# A helical minibinder against Candida albicans eIF5A

Our target was eukaryotic translation initiation factor 5A from Candida albicans: MAEEDHTFETADAGAALTFPMQCSALRKNGHVVIKNRPCKIVDMSTSKTGKHGHAKVHLVAIDIFTGKKLEDLSPSTHNMEVPNVSRQEFQLLDIDDGYLSLMTADGDTKDDVKVPEGELGDKLQSEFDEGKDLIVTIISAMGEEAAISYKEAPKGSA

Our starting point was this 66-residue minibinder: DVLRRIFRTYLRIMRFLSRYYDYLVEKSEDDGGEGSEEAVEAEFMKVYNKYMKFFRRIARRRLRRQ

Backbone model:
Amino acid sequence: MAEEDHTFETADAGAALTFPMQCSALRKNGHVVIKNRPCKIVDMSTSKTGKHGHAKVHLVAIDIFTGKKLEDLSPSTHNMEVPNVSRQEFQLLDIDDGYLSLMTADGDTKDDVKVPEGELGDKLQSEFDEGKDLIVTIISAMGEEAAISYKEAPKGSA
Amino acid sequence: DVLRRIFRTYLRIMRFLSRYYDYLVEKSEDDGGEGSEEAVEAEFMKVYNKYMKFFRRIARRRLRRQ
Repeated sequence: MAEEDHTFETADAGAALTFPMQCSALRKNGHVVIKNRPCKIVDMSTSKTGKHGHAKVHLVAIDIFTGKKLEDLSPSTHNMEVPNVSRQEFQLLDIDDGYLSLMTADGDTKDDVKVPEGELGDKLQSEFDEGKDLIVTIISAMGEEAAISYKEAPKGSA
Repeated sequence: DVLRRIFRTYLRIMRFLSRYYDYLVEKSEDDGGEGSEEAVEAEFMKVYNKYMKFFRRIARRRLRRQ
């Protein structure tokens, strides 16, 4: 029995939004589903309970979209759901009616992502209005998408 | 000015397409014997057409919102 079988099952899930992983295999800065939310793990601690060496893992994580802190307690051998999280960079072409018009180097286009709330969105709007060429990072997980950061495009490209 | 914003979007797309063309040429040269000019042009036109379609959608949307 090889650990490859677990990895192959995860890879073969294809378009699945999540895949299973033993709680003991989770790592800080990895991801986990808590209360049906995709979260980034920011802290983990393990405590032993019972007489047979059973360990419980206390997870502290941040919802990657809302920023809310979530916690969970799970036996170390329990299977957790791990979201497939993707990040992709897009060049920003337009901001209109609160939405971003985006394109990639590969020819993909996207125009259904909202300007982020708060300071990030305000700065993004301001710098775009100044005429800067901006590259926006979109994070996607479990059917949600959001802009999480941006940077000015390298000179020579604009 | 709605028309000025539309024109700026067009220019951003043209700059990107210029860089994409250069990338395709460089990639074809790095791949060795598969660097046919026809293959590069076909891929470029595919992406060009996608972006012109997207540009027209952006422009149409802004003109309607006026």

The site lay across a set of target strands, where the hydrophobic L93 and M103 were bordered by the acidic D94, D96, D97, D111 and D133. The binder faced it with two helices. As we go, residues numbered above 90 are always the target's, and the rest are the binder's. Every structure and binding outcome here came from computation, not experiment.

Each variant was made from the best design up to that point, the current lead, and compared with it.

## The acidic rim and the strand surface

We begin on helix 1 with R12E. The arginine had rested against L93 and F128 and formed a salt bridge with D133. In this variant, predicted recognition of the target was much poorer. No reliable bound arrangement emerged, but a glutamate so near D133 would probably be repelled.

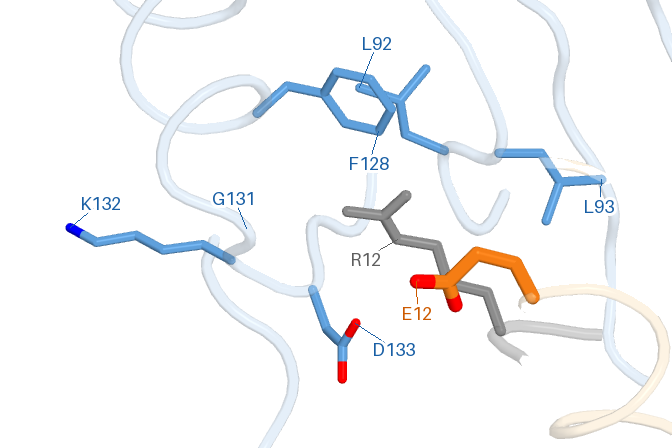
R12E is shown near target L93, F128 and D133, with the old side chain gray, the new one orange and target residues blue. Each close-up shows one of several predicted models, with close polar atoms joined by dashes; the text counts only contacts that most of the models share.

Near the end of helix 2, R65Y replaced an arginine that had paired with D96 and D97. The prediction for this replacement was unfavorable. The tyrosine's contacts were uncertain, though a neutral ring presumably could not supply the same attraction to those aspartates.

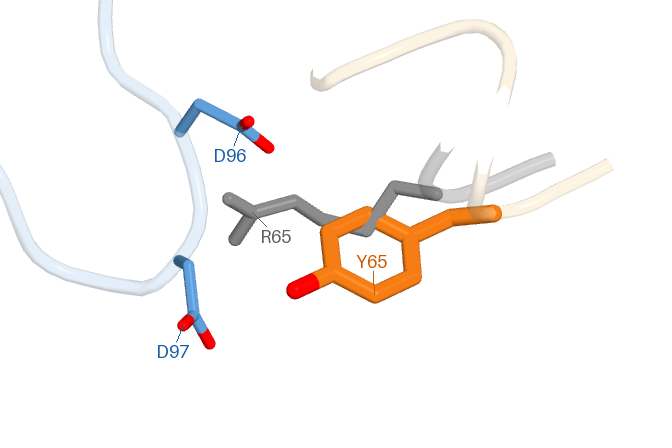
R65Y is shown beside target D96 and D97.

F54L took us to the middle of that helix, where the phenylalanine had lain across L93, S101, L102, T109 and D111. Set against the current lead, this variant was modelled as the weaker binder. Its placement was unresolved, but leucine likely covered less of the strands than the flat ring had.

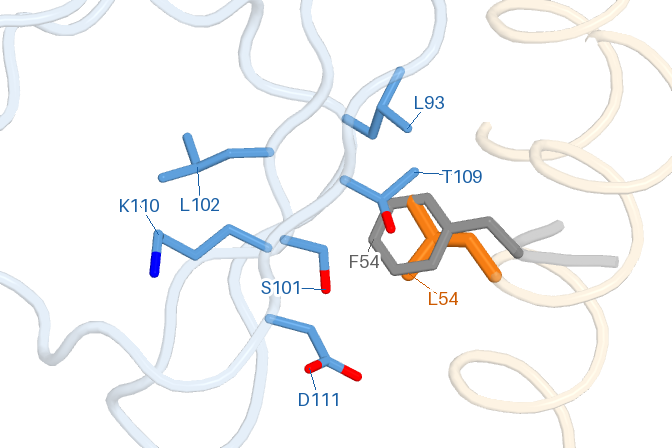
F54L is shown among target L93, S101, L102, T109 and D111.

F54Y added a hydroxyl to the ring that occupied this same patch. Here, computed recognition was far poorer. There was no dependable complex to inspect, so we can only suspect that the hydroxyl lacked room or a hydrogen-bonding partner.

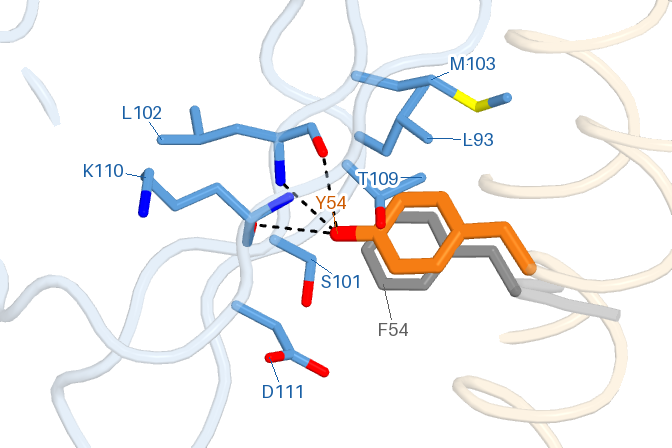
F54Y is shown with target L93, S101, M103, T109 and D111.

R65E reversed the charge of the side chain that had bridged to D96 and D97. For binding, the replacement was predicted to be strongly unfavorable. Its contacts could not be assigned, but repulsion between acids would explain why it cost more than neutral tyrosine. The starting design remained the current lead.

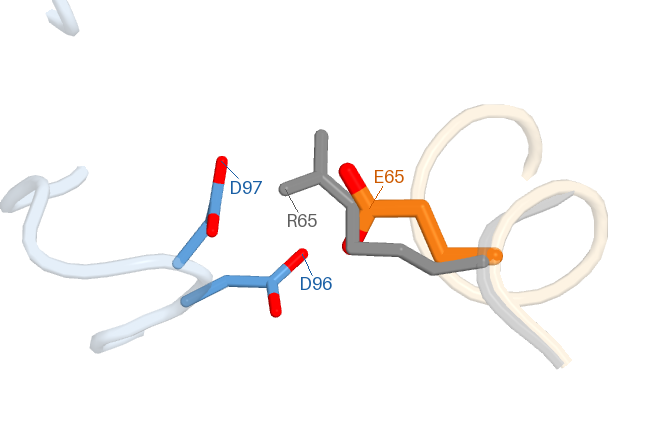
R65E, laid onto the earlier design's pose, is shown near target D96 and D97.

## Around L93 and M103

I13G removed a helix 1 side chain that had pressed against L93 and M103. This variant was predicted to be much the stronger binder, and it became the current lead.

The glycine only grazed L93. Meanwhile, binder Y51 gained contact with L93 and gave up its hydrogen bond to the T104 backbone. Glycine usually destabilizes a helix, so why might it have helped? One possibility is that isoleucine had crowded the interface, and removing it let the helices settle better onto the strands.

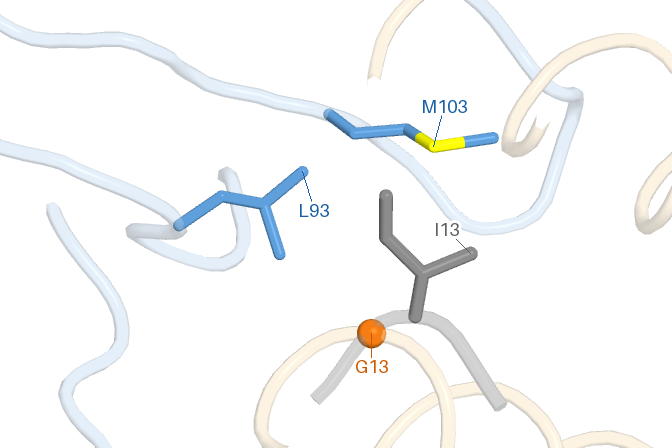
I13G is shown next to target L93 and M103.

## The face of helix 2

With G13 in place, R62Y replaced an arginine that had formed salt bridges with D94 and D96 and a hydrogen bond to the I95 backbone. Modelled recognition of the target was far poorer.

The tyrosine hydrogen-bonded to D94 and leaned on D94 and D96. Binder R5 picked up D94 and I95, and R61 reached D96, while R19, F54 and I58 each lost some packing. Apparently, other arginines could not make up for the one at position 62.

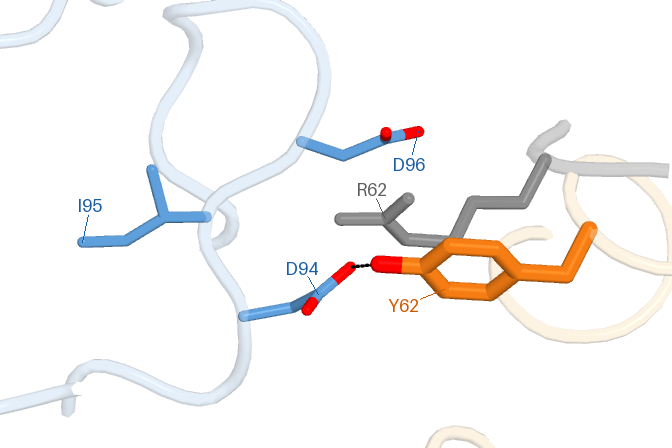
R62Y is shown with target D94, I95 and D96.

F54H put a smaller, polar ring where phenylalanine had spanned the patch between L93 and T109. The computed effect was strongly unfavorable. The binder found no convincing placement, perhaps because histidine was costly to remove from water and offered less hydrophobic surface in return.

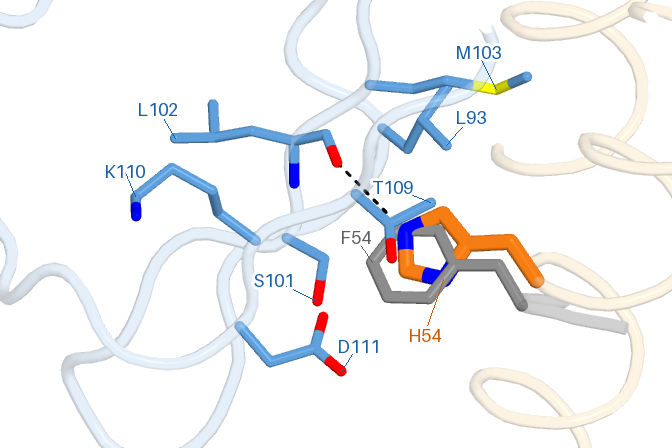
F54H is shown among target L93, S101, L102, T109 and D111.

## Helix 1 and the flanking loops

F16Y added a hydroxyl to a ring that had touched Q91, M103, T104 and A105. Compared with the current lead, this variant was expected to bind more strongly, and Y16 was carried forward alongside G13.

The tyrosine stayed against Q91, M103 and A105 and hydrogen-bonded to the A105 backbone. Elsewhere, binder K50 gained a salt bridge with D108. This was the same chemical change that had fared badly at position 54, but here the hydroxyl found a partner, which probably helped.

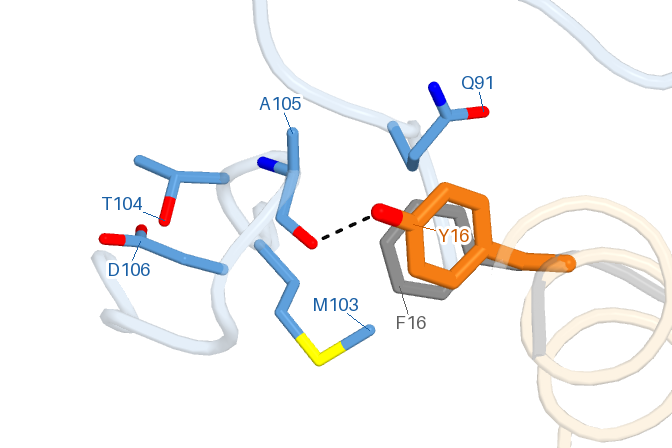
F16Y is shown beside target Q91, M103, T104 and A105.

R12K kept the positive charge of an arginine that, in the current lead, lay against L93 and F128 and hydrogen-bonded to the F128 backbone. In this variant, predicted recognition was poorer. Lysine retained the packing, bonded to the backbones of G131 and K132, and formed a salt bridge with D133. Those contacts did not explain the loss.

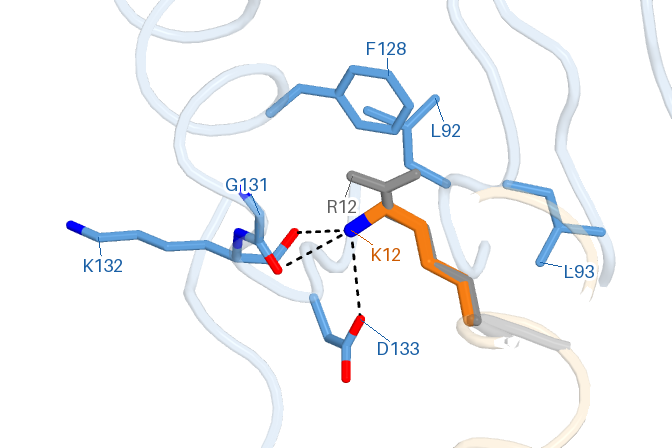
R12K is shown with target L93, F128, G131, K132 and D133.

## The end and middle of helix 2

R65V put a short, branched side chain where arginine had been paired with D96. The prediction was sharply unfavorable. Valine made no lasting contact with the target. Together with the tyrosine and glutamate variants, this suggested that the position needed a positive charge able to reach the acidic rim.

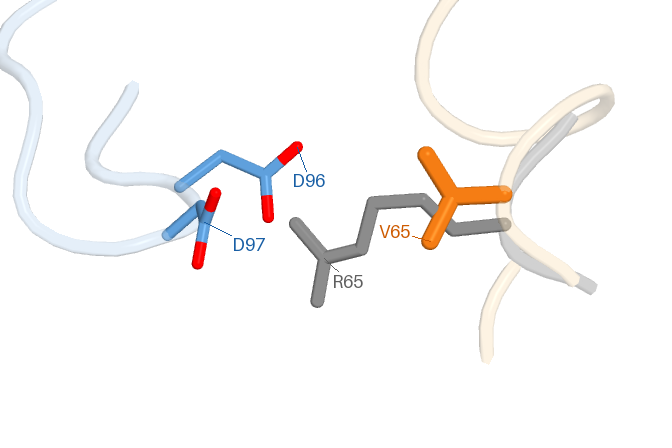
R65V is shown near target D96 and D97.

F54L then returned, now in the presence of G13 and Y16, with the phenylalanine still covering L93, S101, L102, T109 and D111. This variant was modelled as by far the weaker binder. Leucine reached only L93 and T109, while binder R12 lost contact with L93 and K50 lost its bridge to D108. The smaller side chain seemed to leave the patch underfilled.

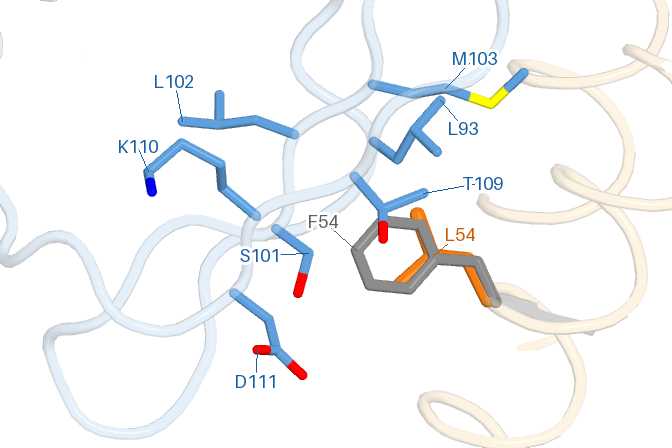
F54L is shown with target L93, S101, L102, M103 and T109.

F54H was also repeated on this lead, replacing the same broadly packed ring. Computed recognition was again much poorer. Histidine touched only T109, which suggested that a flat ring was not enough without phenylalanine's size and hydrophobicity.

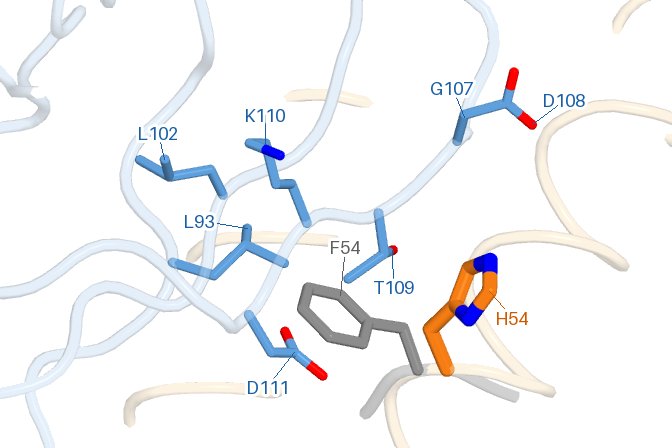
F54H is shown near target L93, L102, T109 and D111.

## Along the strand from L93 to D96

On helix 1, T9S removed a methyl group from a threonine that had nestled against L93 and hydrogen-bonded to its backbone. The modelled effect was heavily unfavorable. Serine touched D94 instead and lost the hydrogen bond, despite keeping a hydroxyl. The methyl may have supplied packing while also holding that hydroxyl in position.

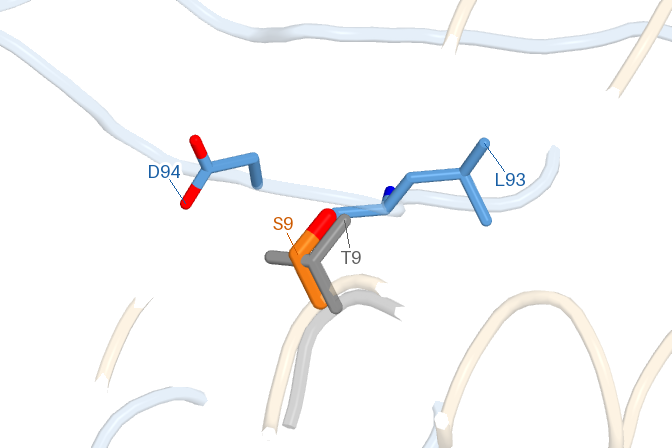
T9S is shown beside target L93 and D94.

T9A removed both the methyl and the hydroxyl from that same partner of L93. Against the current lead, the variant was predicted to bind far more weakly. Alanine merely brushed L93 and D94. It generally suits a helix better than threonine, but that apparently could not offset the lost interactions.

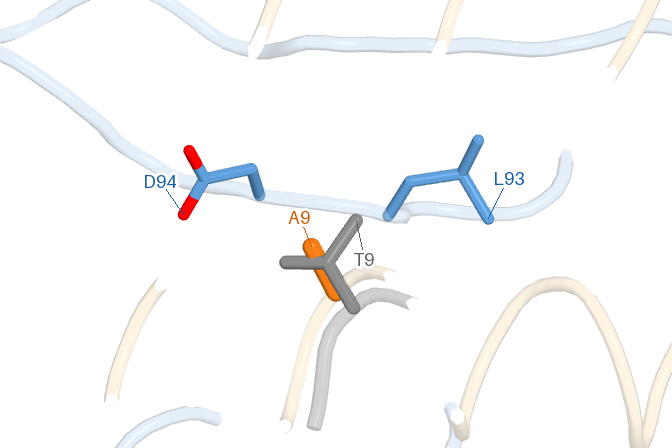
T9A is shown with target L93 and D94.

Across on helix 2, I58H replaced an isoleucine that had sat against D94 and S101. In this variant, predicted recognition fell steeply. The bound geometry was too uncertain to read, though a polar ring may have fitted poorly in a space that suited a branched hydrocarbon.

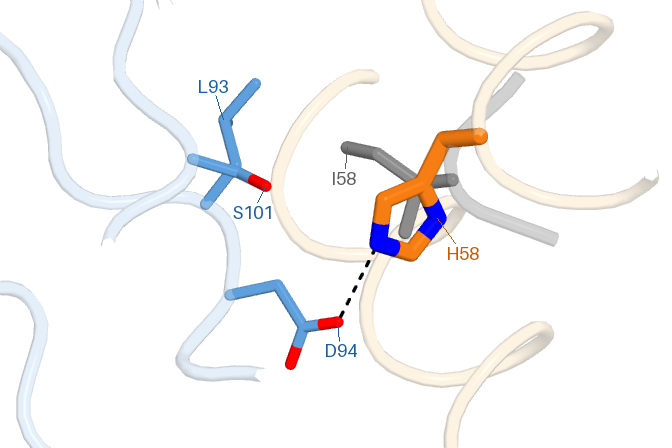
I58H is shown among target L93, D94 and S101.

R62K conserved the charge of the arginine that had engaged D94, D96 and the I95 backbone. The replacement was computed to be unfavorable. Lysine kept only the salt bridge to D94. Charge probably softened the loss relative to tyrosine, but a single amino group seemed unable to span the partners of arginine's broad guanidinium group.

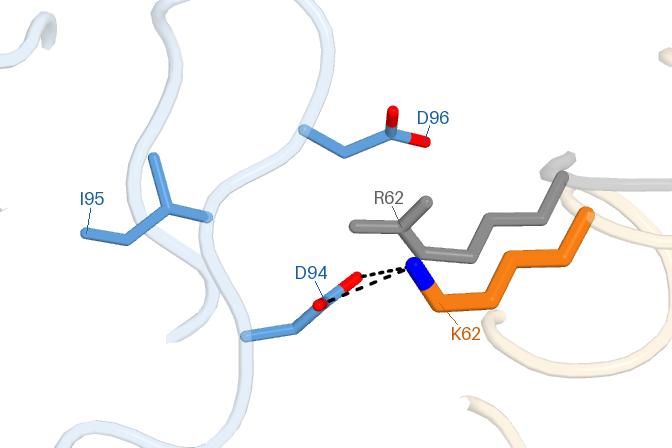
R62K is shown beside target D94, I95 and D96.

Y51F removed the hydroxyl from a ring that had rested on L93 and M103. This variant was predicted to be the stronger binder, and it became the current lead.

Phenylalanine kept the same partners, and binder R65 gained packing against D97. Recall that Y51 had lost its hydrogen bond to T104 when G13 arrived. Shedding an unpaired hydroxyl may have made the ring easier to bury, although the contacts alone did not establish that.

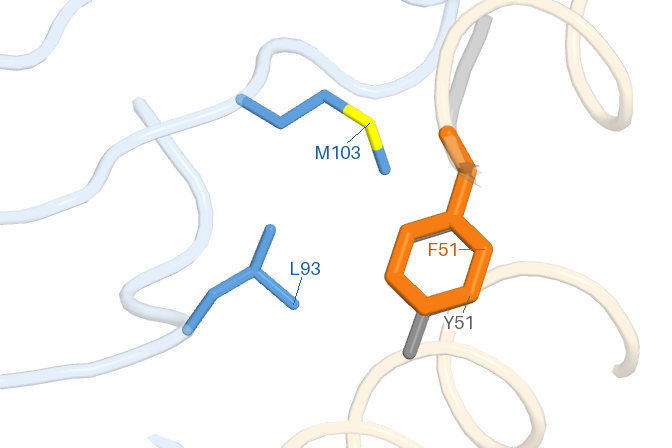
Y51F is shown against target L93 and M103.

## The interface as a whole

The best design combined I13G, F16Y and Y51F: DVLRRIFRTYLRGMRYLSRYYDYLVEKSEDDGGEGSEEAVEAEFMKVYNKFMKFFRRIARRRLRRQ

It was predicted to bind far better than the starting design, with a confidently modelled interface. Some details shifted in this complex. Y16 lay against Q91, L93 and D133 and hydrogen-bonded to the backbones of L92 and L134, while T9 touched L93 without its earlier hydrogen bond. We should therefore treat individual hydrogen bonds with caution.

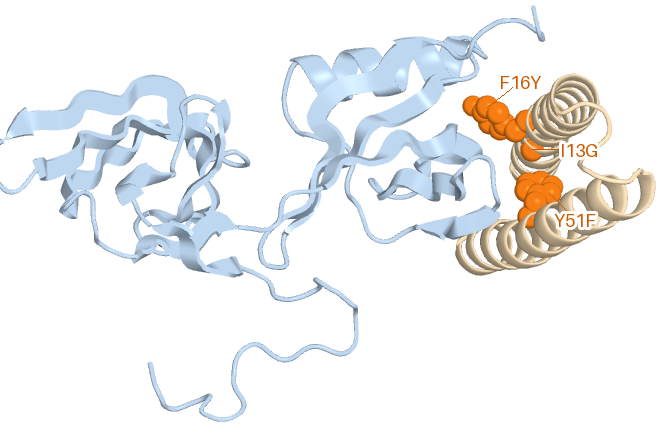
The final complex is shown with the target pale blue, the binder pale orange and side chains that differ from the start as orange spheres.

So what did this target want? At the center, the predictions favored a closely fitted, largely nonpolar surface over L93 and its neighbors, with phenylalanine at binder positions 51 and 54, isoleucine at 58 and threonine at 9. They preferred glycine to bulky isoleucine at 13, and tyrosine at 16, where a hydroxyl could reach the target's backbone. Around that center, they favored arginine at 12, near F128 and D133, and at 62 and 65, facing D94, D96 and D97.

The predictions argued against acidic or neutral replacements for those arginines, against a smaller or more polar side chain at 54, against histidine at 58, and against trimming T9. Even lysine fell short at 12 and 62, suggesting that the acidic rim rewarded arginine's shape as well as its charge.